Q: The target is an HTH LytTR-type domain-containing protein.

Target sequence: MKVTILDTGPEEEDEIIIRCSSLNEDLVKLINRLKQGGNKLTVYQDNGMFFVEPEDVFYFEAVDQKVFAYCSSEVYQVKSRLYELLEELPGREFLRVSKSSILNLNKIRRLAPAFGGRYEALLENGERVIISRQYVALLKEKLGV

Starting minibinder sequence: MTPYERLRKRRVREVKALFDAAFANGLTDLDEFNALFSIAIAAMGEATPPDYDGNYSDFAEFTALLARIRYEFREAVRRQ

Predicted complex (target, then binder):
């Protein structure tokens, strides 16, 4: 992919021009990120496309090869895989807590031991998420406990 | 198959049946869901050896079930 940067005059608006022979999935993802200013997630519910702030997501979880973003009351599908989300999300606020889930650390109300070295997080909306044994030590480190 | 592996598989089936029945009866209350979720966690804890070494694959089926149940609950609340 070729990138060209041209200077404009001080009175001219900045612009982004995309020249392509076809609009593939990778370009659609790039366009969505540009339109949102890089902060918002593109999510889907039913036949609608929505934009949500990452900080409004309580957790992400993979279910039957799909990834869902769980907000306070709403659930949305994201088209990204979990590892792609980790690359995009603020690393200070989000942590992988199992092979199938990413948790927003700012949404944890309480942690408690569960079974088999696992922990249970009670979230601010009353939901509970299980932290797999392999991730408990890192979670505690990130939370300062 | 060890006794703990046999018990784990039975508990997975029992937890699935519990939630299937609850959803069939219109489960949409978070407090009720959390009570059932706590029962599921306790049941799996009984199937976990005291000296469990953390093999992730031993609980992969249970983990997948919980994720599916959580999604179904959110959809049930949304559609009511």
């Amino acid at each position: 992919m070729k990138v060209t940067i041209l200077d404009t005059g001080p009175e001219e608006e900045d612009e982004i021009i995309i020249r392509c022979s076809s609009l593939n999935e990778d370009l659609v993802k790039l366009i969505n990120r540009l339109k949102q200013g890089g902060n918002k997630l593109t999510v889907y519910q039913d036949n609608g496309m929505f934009f949500v702030e990452p900080e409004d997501v309580f957790y992400f979880e993979a279910v039957d090869q799909k990834v869902f973003a769980y907000c306070s009351s709403e659930v949305y599908q994201v088209k990204s895989r979990l590892y792609e989300l980790l690359e995009e999300l603020p690393g200070r606020e989000f942590l992988r807590v199992s092979k199938s889930s990413i948790l927003n650390l700012n949404k944890i109300r309480r942690l408690a031991p569960a079974f088999g070295g696992r922990y249970e997080a009670l979230l601010e909306n009353g939901e509970r998420v299980i932290i797999s044994r392999q991730y408990v030590a890192l979670l505690k480190e990130k939370l300062g406990v | 198959m060890t006794p703990y592996e046999r018990l784990r598989k039975r508990r997975v089936r029992e937890v699935k049946a519990l939630f299937d029945a609850a959803f069939a009866n219109g489960l949409t209350d978070l407090d009720e869901f959390n009570a059932l979720f706590s029962i599921a966690i306790a049941a799996m804890g009984e199937a976990t050896p005291p000296d469990y070494d953390g093999n992730y694959s031993d609980f992969a089926e249970f983990t997948a079930l919980l994720a599916r149940i959580r999604y179904e609950f959110r959809e049930a609340v949304r559609r009511q």

A: All structures and effects on binding here are computed predictions, not measurements.

Q: In the first trial, which way does the binder's G45->I/R78->E shift affinity?

A: Sharply downward, by prediction. The binder no longer has a reliable placement. Its G45 only grazed target F115, while its R78 formed a salt bridge with target D46. Glutamate may repel that aspartate, or isoleucine may crowd the interface; their effects aren't separated.

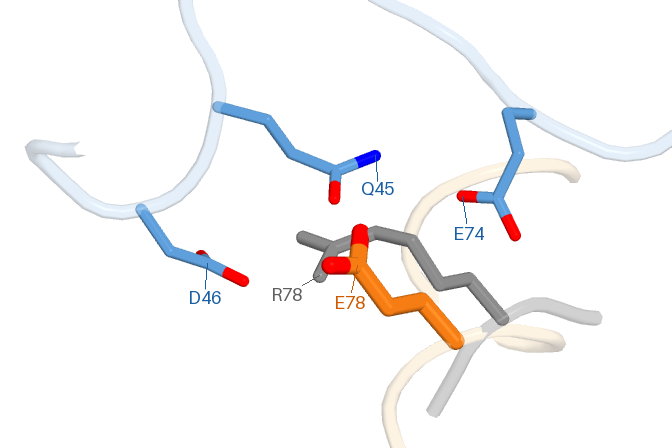
R78->E near target Q45, D46 and E74, with the old side chain gray, the new orange and target residues blue. In every panel, a dashed line is a polar contact in that particular model; a bond that most other predictions lack is treated as absent in the text.

Q: Which binds more tightly, Y52->Q/R78->N or the template, meaning the best design so far?

A: The template, still the starting design, is predicted to. Binder loop position 52 loses its backbone hydrogen bond to target R133, and neutral N78 trades the salt bridge for a brush with target S73. The binder's F37 and S38 also let go of target R128.

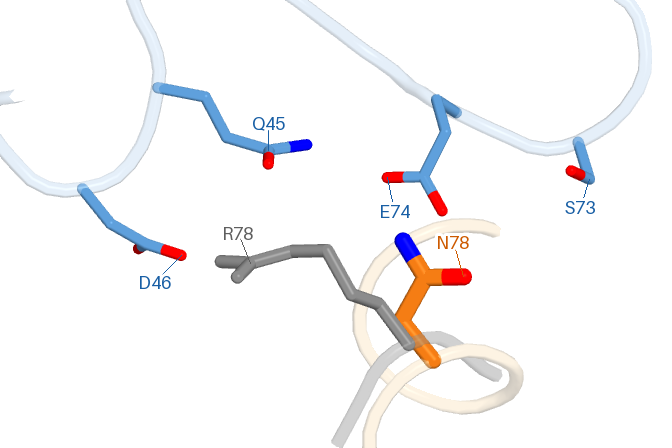
R78->N near target D46 and S73.

Q: Is Y56->E an upgrade for binding?

A: Yes, a predicted upgrade, and it joins the template. In binder helix 3, tyrosine rested against target K99. Glutamate instead forms a salt bridge with target R118 and a hydrogen bond with target S132, so an acid seems to suit this basic, polar patch.

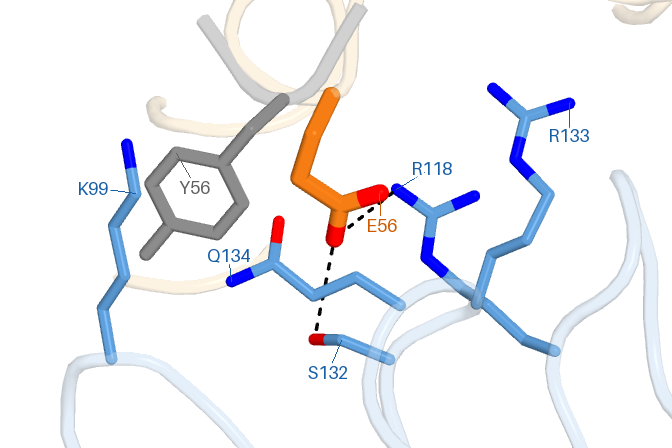
Y56->E among target K99, R118 and S132.

Q: How would T48->Q/E56->N change engagement with the target?

A: It is expected to weaken it greatly. The binder's Q48 gains a hydrogen bond to the backbone of target G116, which threonine only skimmed. Its N56 hydrogen-bonds to target R118 and Q134, but gives up the salt bridge and the bond to S132. Either mutation could be responsible.

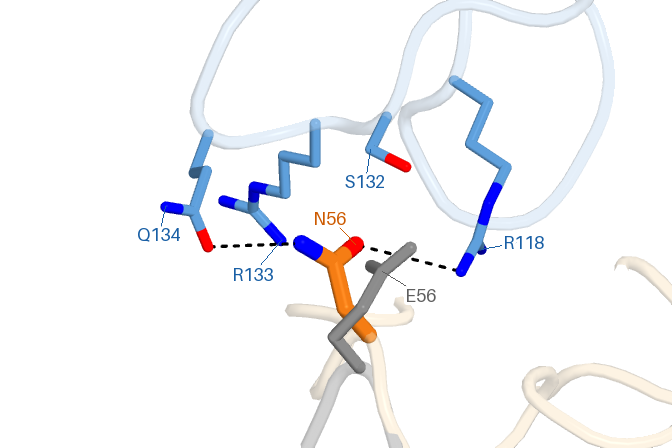
E56->N near target R118, S132 and Q134.

Q: Does F59->Q/R68->M push affinity up or down?

A: Neither, the predictions suggest, so the template stays. Binder position 59 stops packing against target F115 and R118, and methionine at 68 keeps contact with target V63 but loses the salt bridge to D64. Those contacts may be dispensable, or offset by new ones, including a hydrogen bond from binder Y52 to target R118.

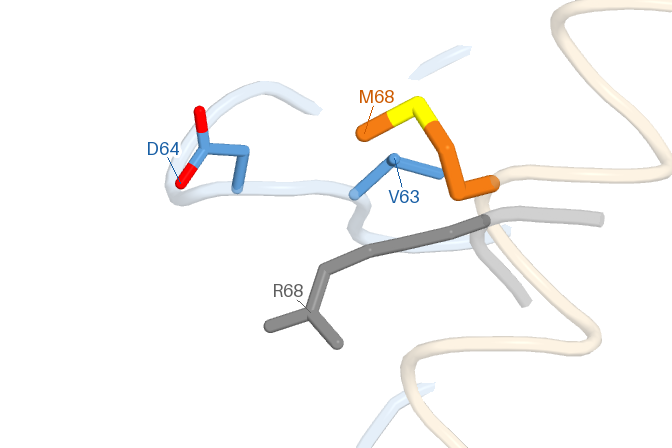
R68->M beside target V63 and D64.

Q: In which direction does T48->H shift affinity?

A: Neither; predicted affinity is about unchanged, and the mutation isn't kept. Histidine in the binder's loop leans on target F115, which threonine hardly reached. Binder E56 loses its salt bridge to target R118, hinting that this pairing isn't essential.

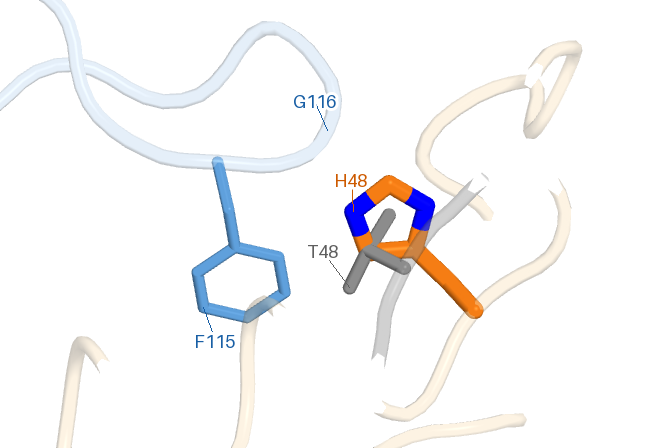
T48->H beside target F115 and G116.

Q: Compare M44->Q/Y71->W with the template: which binds more tightly?

A: The variant is predicted to, and both mutations carry forward alongside E56. Position 44, in binder helix 2, moves from target F115 to R118. The broader ring at 71 retains the target's hydrophobic V63 and F68 but leaves V75. Binder T48 now hydrogen-bonds to target R118, while binder E56 meets target S98 and bonds to the K99 backbone. Some packing by binder F37 and I41 disappears. Neither mutation can be credited alone.

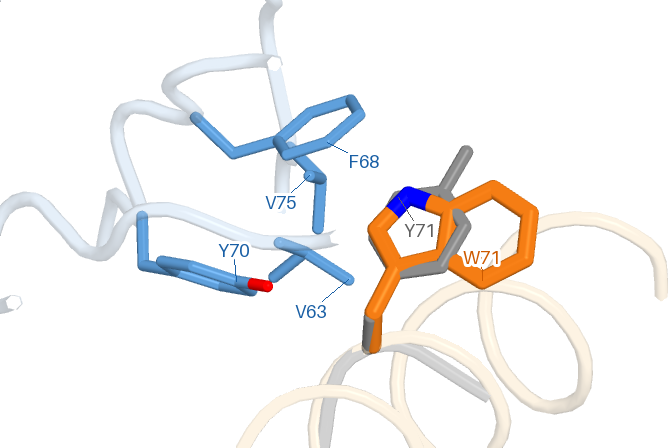
Y71->W among target V63, F68 and V75.

Q: Is Q44->D/A67->K an upgrade over this template?

A: No, it's a large predicted downgrade. Binder D44 turns a packing contact with target R118 into a salt bridge. Lysine at 67 touches target E61, as alanine did, and adds hydrogen bonds to target S100 and the A62 backbone. But binder W71 loses target V63, and binder E56 loses target S98. The new bonds may come at the expense of overall fit.

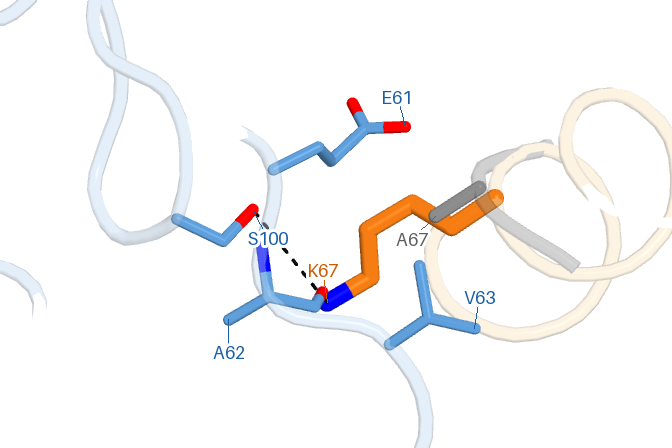
A67->K near target E61, A62 and S100.

Q: How would Y52->Q alone change engagement?

A: It weakens modelled engagement severely. The backbone hydrogen bond to target R133 survives, yet the binder's Q44 and T48 lose target R118, and its E56 loses target S98. The tyrosine ring may help shape the loop and position its neighbours.

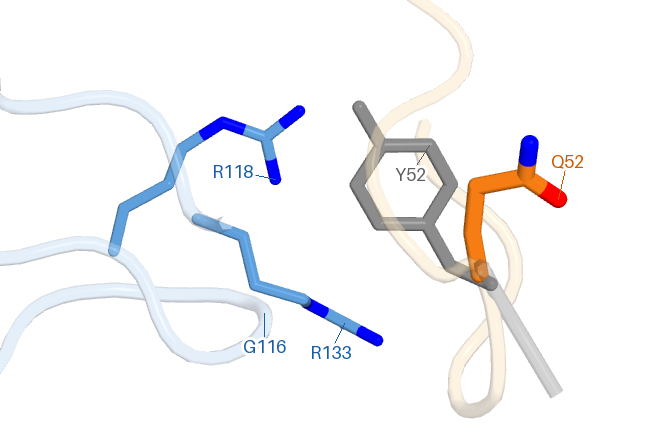
Y52->Q near target G116, R118 and R133.

Q: Would you expect T48->N to push affinity up or down?

A: Far down, as computed. Threonine hydrogen-bonded to target R118, whereas asparagine merely brushes target F115, and binder Q44 also slips from R118 to F115. Histidine was tolerated on the earlier template, perhaps because threonine had no such bond to lose there.

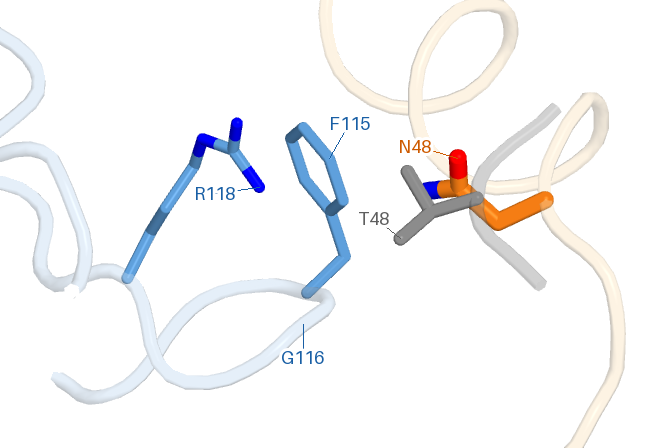
T48->N near target F115, G116 and R118.

Q: Which holds the target more tightly, L30->H/G54->A or the template?

A: The template, by prediction. The binder's L30 lay against target G126, while histidine meets target S73 instead. Binder position 54 stays marginal to the interface, but Q44 and T48 again abandon target R118. Glycine may allow a loop shape that alanine resists, though the trial doesn't isolate it.

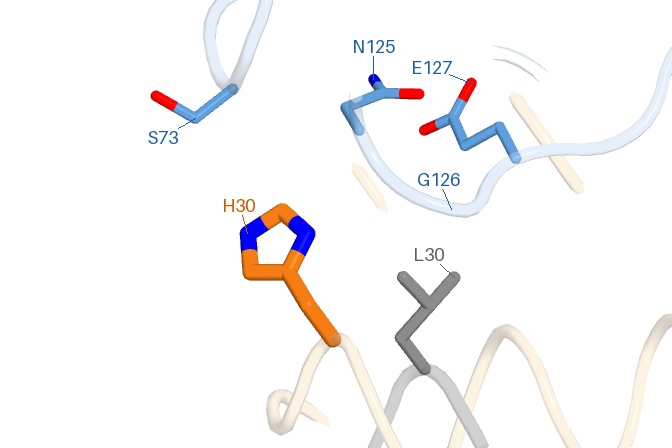
L30->H near target S73 and G126.

Q: Does I41->L/G54->H count as an upgrade?

A: No, it's a predicted downgrade. Leucine keeps isoleucine's contact with target I130 and adds R128, while the binder's H54 finds no lasting partner. Its Q44 and T48 swap target R118 for F115. That shift accompanies both replacements of G54, which casts suspicion on losing the glycine.

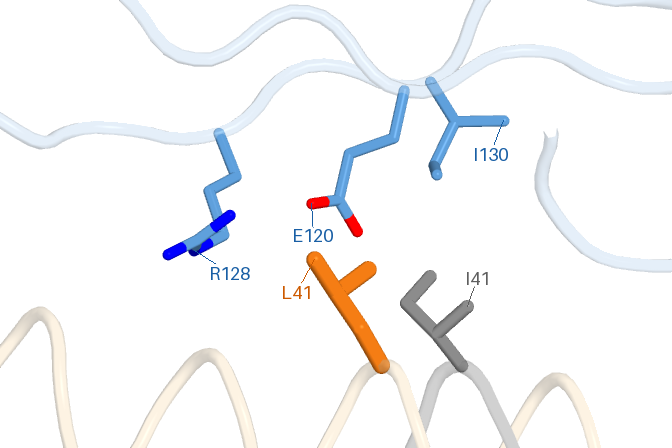
I41->L beside target R128 and I130.

Q: What would T63->K/R74->K do to engagement?

A: It is predicted to weaken it drastically, leaving no dependable bound arrangement. Binder T63 only skimmed target S100. Binder R74, however, lay against target Y70 and V75, hydrogen-bonded to the C71 and E74 backbones and formed a salt bridge with E127. Lysine keeps the charge but probably can't reproduce that network; added bulk at 63 might also hurt.

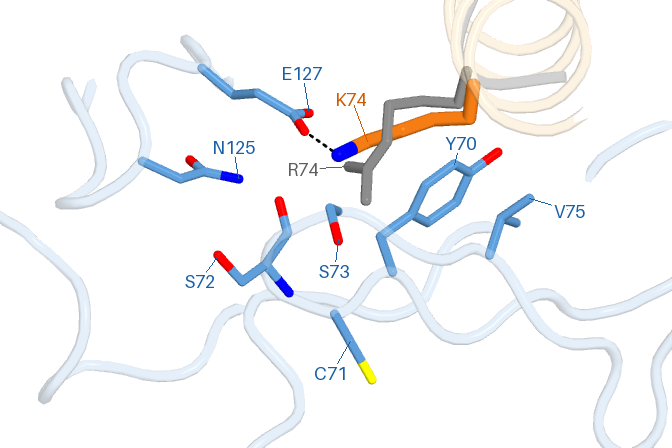
R74->K among target Y70, C71, V75 and E127.

Q: Does R70->K move affinity up or down?

A: Down, in the prediction. Lysine preserves the salt bridge with target E61 and the hydrogen bond to the target's R128 backbone, but loses contact with target Y59. Arginine's flat guanidinium group plausibly suits that ring better. Binder E56 also loses contacts with target S98 and the K99 backbone.

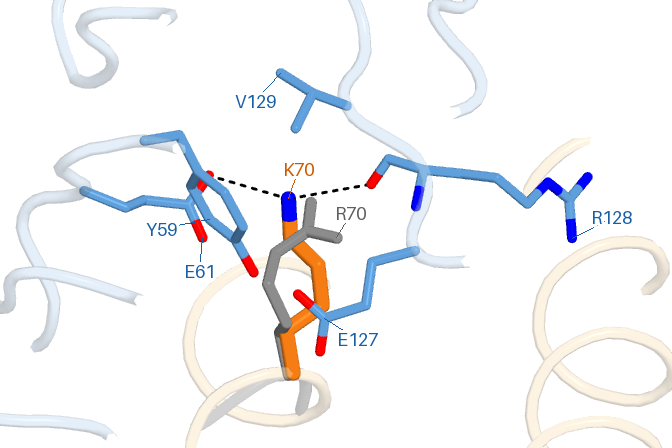
R70->K among target Y59, E61 and R128.

Q: Predict which way R74->D shifts affinity.

A: Steeply downward is the prediction, and the binder can't be placed with confidence. Aspartate is probably too short to reach arginine's partners, can't donate its hydrogen bonds, and would bring negative charge toward target E127. This single mutation shows that position 74 matters in itself.

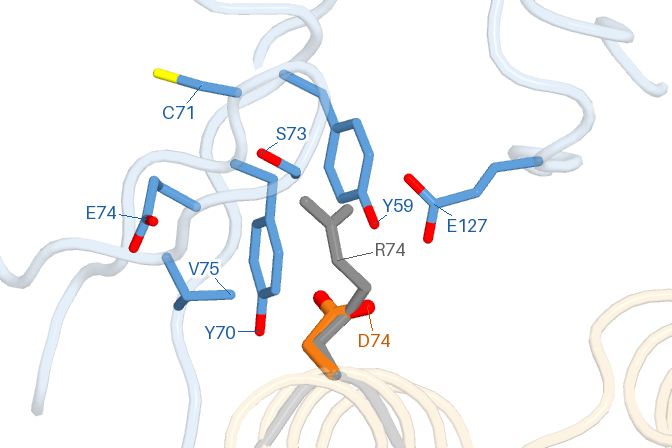
R74->D overlaid on the template's pose, near target Y70, V75 and E127.

Q: Between R70->D and the template, which binds more tightly?

A: The template, by a wide predicted margin; the variant has no trustworthy docking position. An acid replaces the arginine paired with target E61, likely turning attraction into repulsion. Lysine's milder penalty suggests that positive charge and reach both help here.

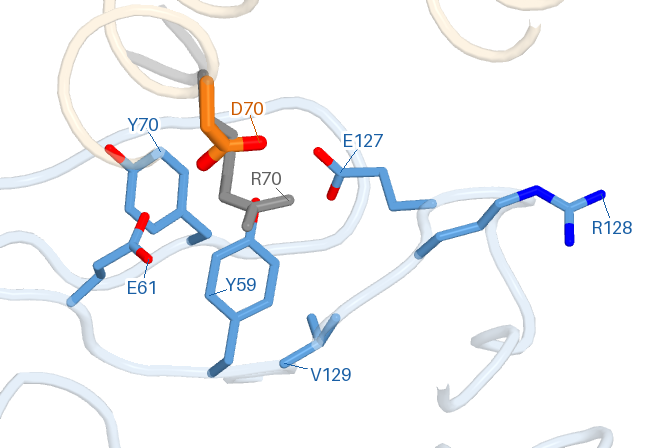
R70->D overlaid on the template's pose, near target Y59, E61 and R128.

Q: Is S57->Y/R74->L an upgrade?

A: No, it's a major computed downgrade, with the binder's placement uncertain. Its S57 hydrogen-bonded to target K99, where tyrosine may be too bulky. Leucine at 74 can supply neither arginine's charge nor its hydrogen bonds, a plausible cause, though the mutations aren't separated.

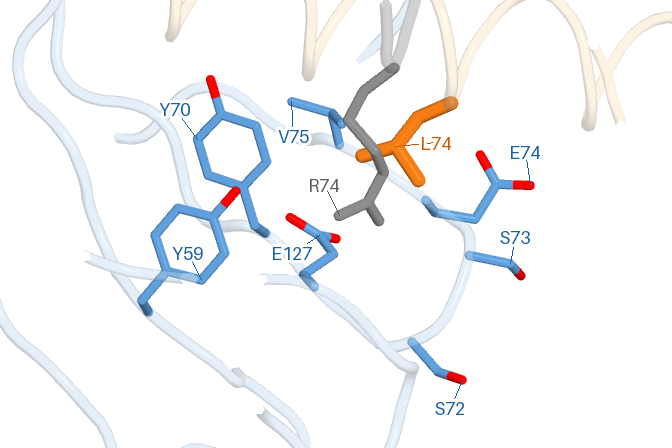
R74->L near target Y70, V75 and E127.

Q: How would A67->H/W71->K change engagement?

A: Predicted engagement falls heavily, and no convincing complex emerges. The binder's A67 sat against target E61, and its W71 covered target V63 and F68. Histidine may crowd the first site, and charged lysine seems a poor match for the hydrophobic second.

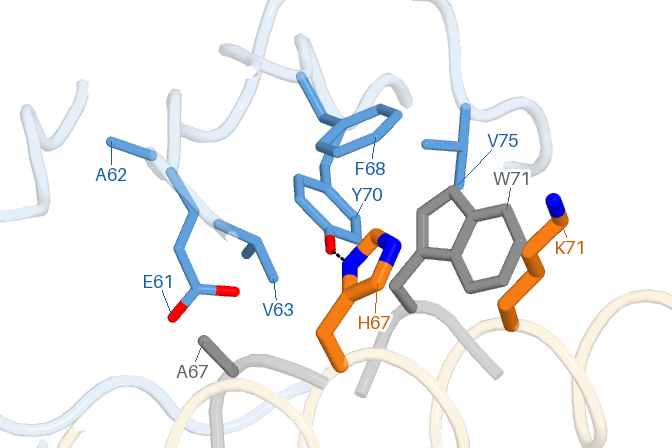
A67->H/W71->K near target E61, V63 and F68.

Q: Which design ranks best overall?

A: The one carrying M44->Q/Y56->E/Y71->W. Its predicted binding is far better than the start's, and its interface is modelled with confidence.

Its sequence: MTPYERLRKRRVREVKALFDAAFANGLTDLDEFNALFSIAIAAQGEATPPDYDGNESDFAEFTALLARIRWEFREAVRRQ

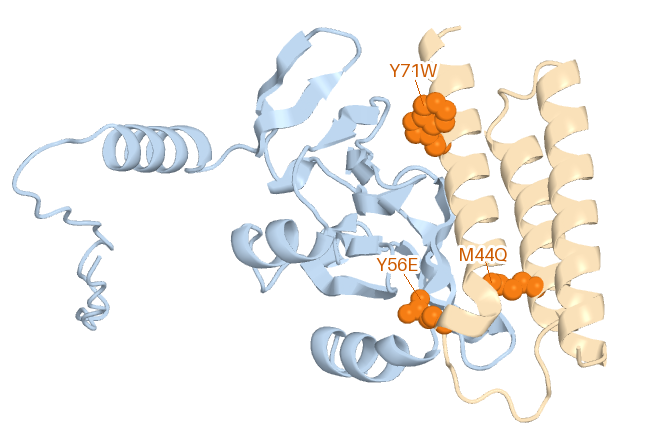
The whole final complex, target pale blue and binder pale orange, with the M44->Q/Y56->E/Y71->W side chains as orange spheres.

Q: What does this target want from a binder?

A: The predictions favor arginines at binder positions 70 and 74 in helix 3, facing target E61 and E127, where they combine charge pairing, bonds to backbone and packing. They favor glutamate at 56, by target K99 and S132, and an aromatic at 71 over target V63 and F68, with tryptophan supported only together with glutamine at 44. In the binder's loop they favor T48, Y52 and possibly G54, which appear to keep Q44 and T48 on target R118.

With less certainty, since the evidence comes from paired mutations, they favor a small residue at binder position 67 and arginine at 78 opposite target D46. They argue against acids at 70 or 74, against treating lysine as equal to arginine, and against adding polar contacts that displace existing ones.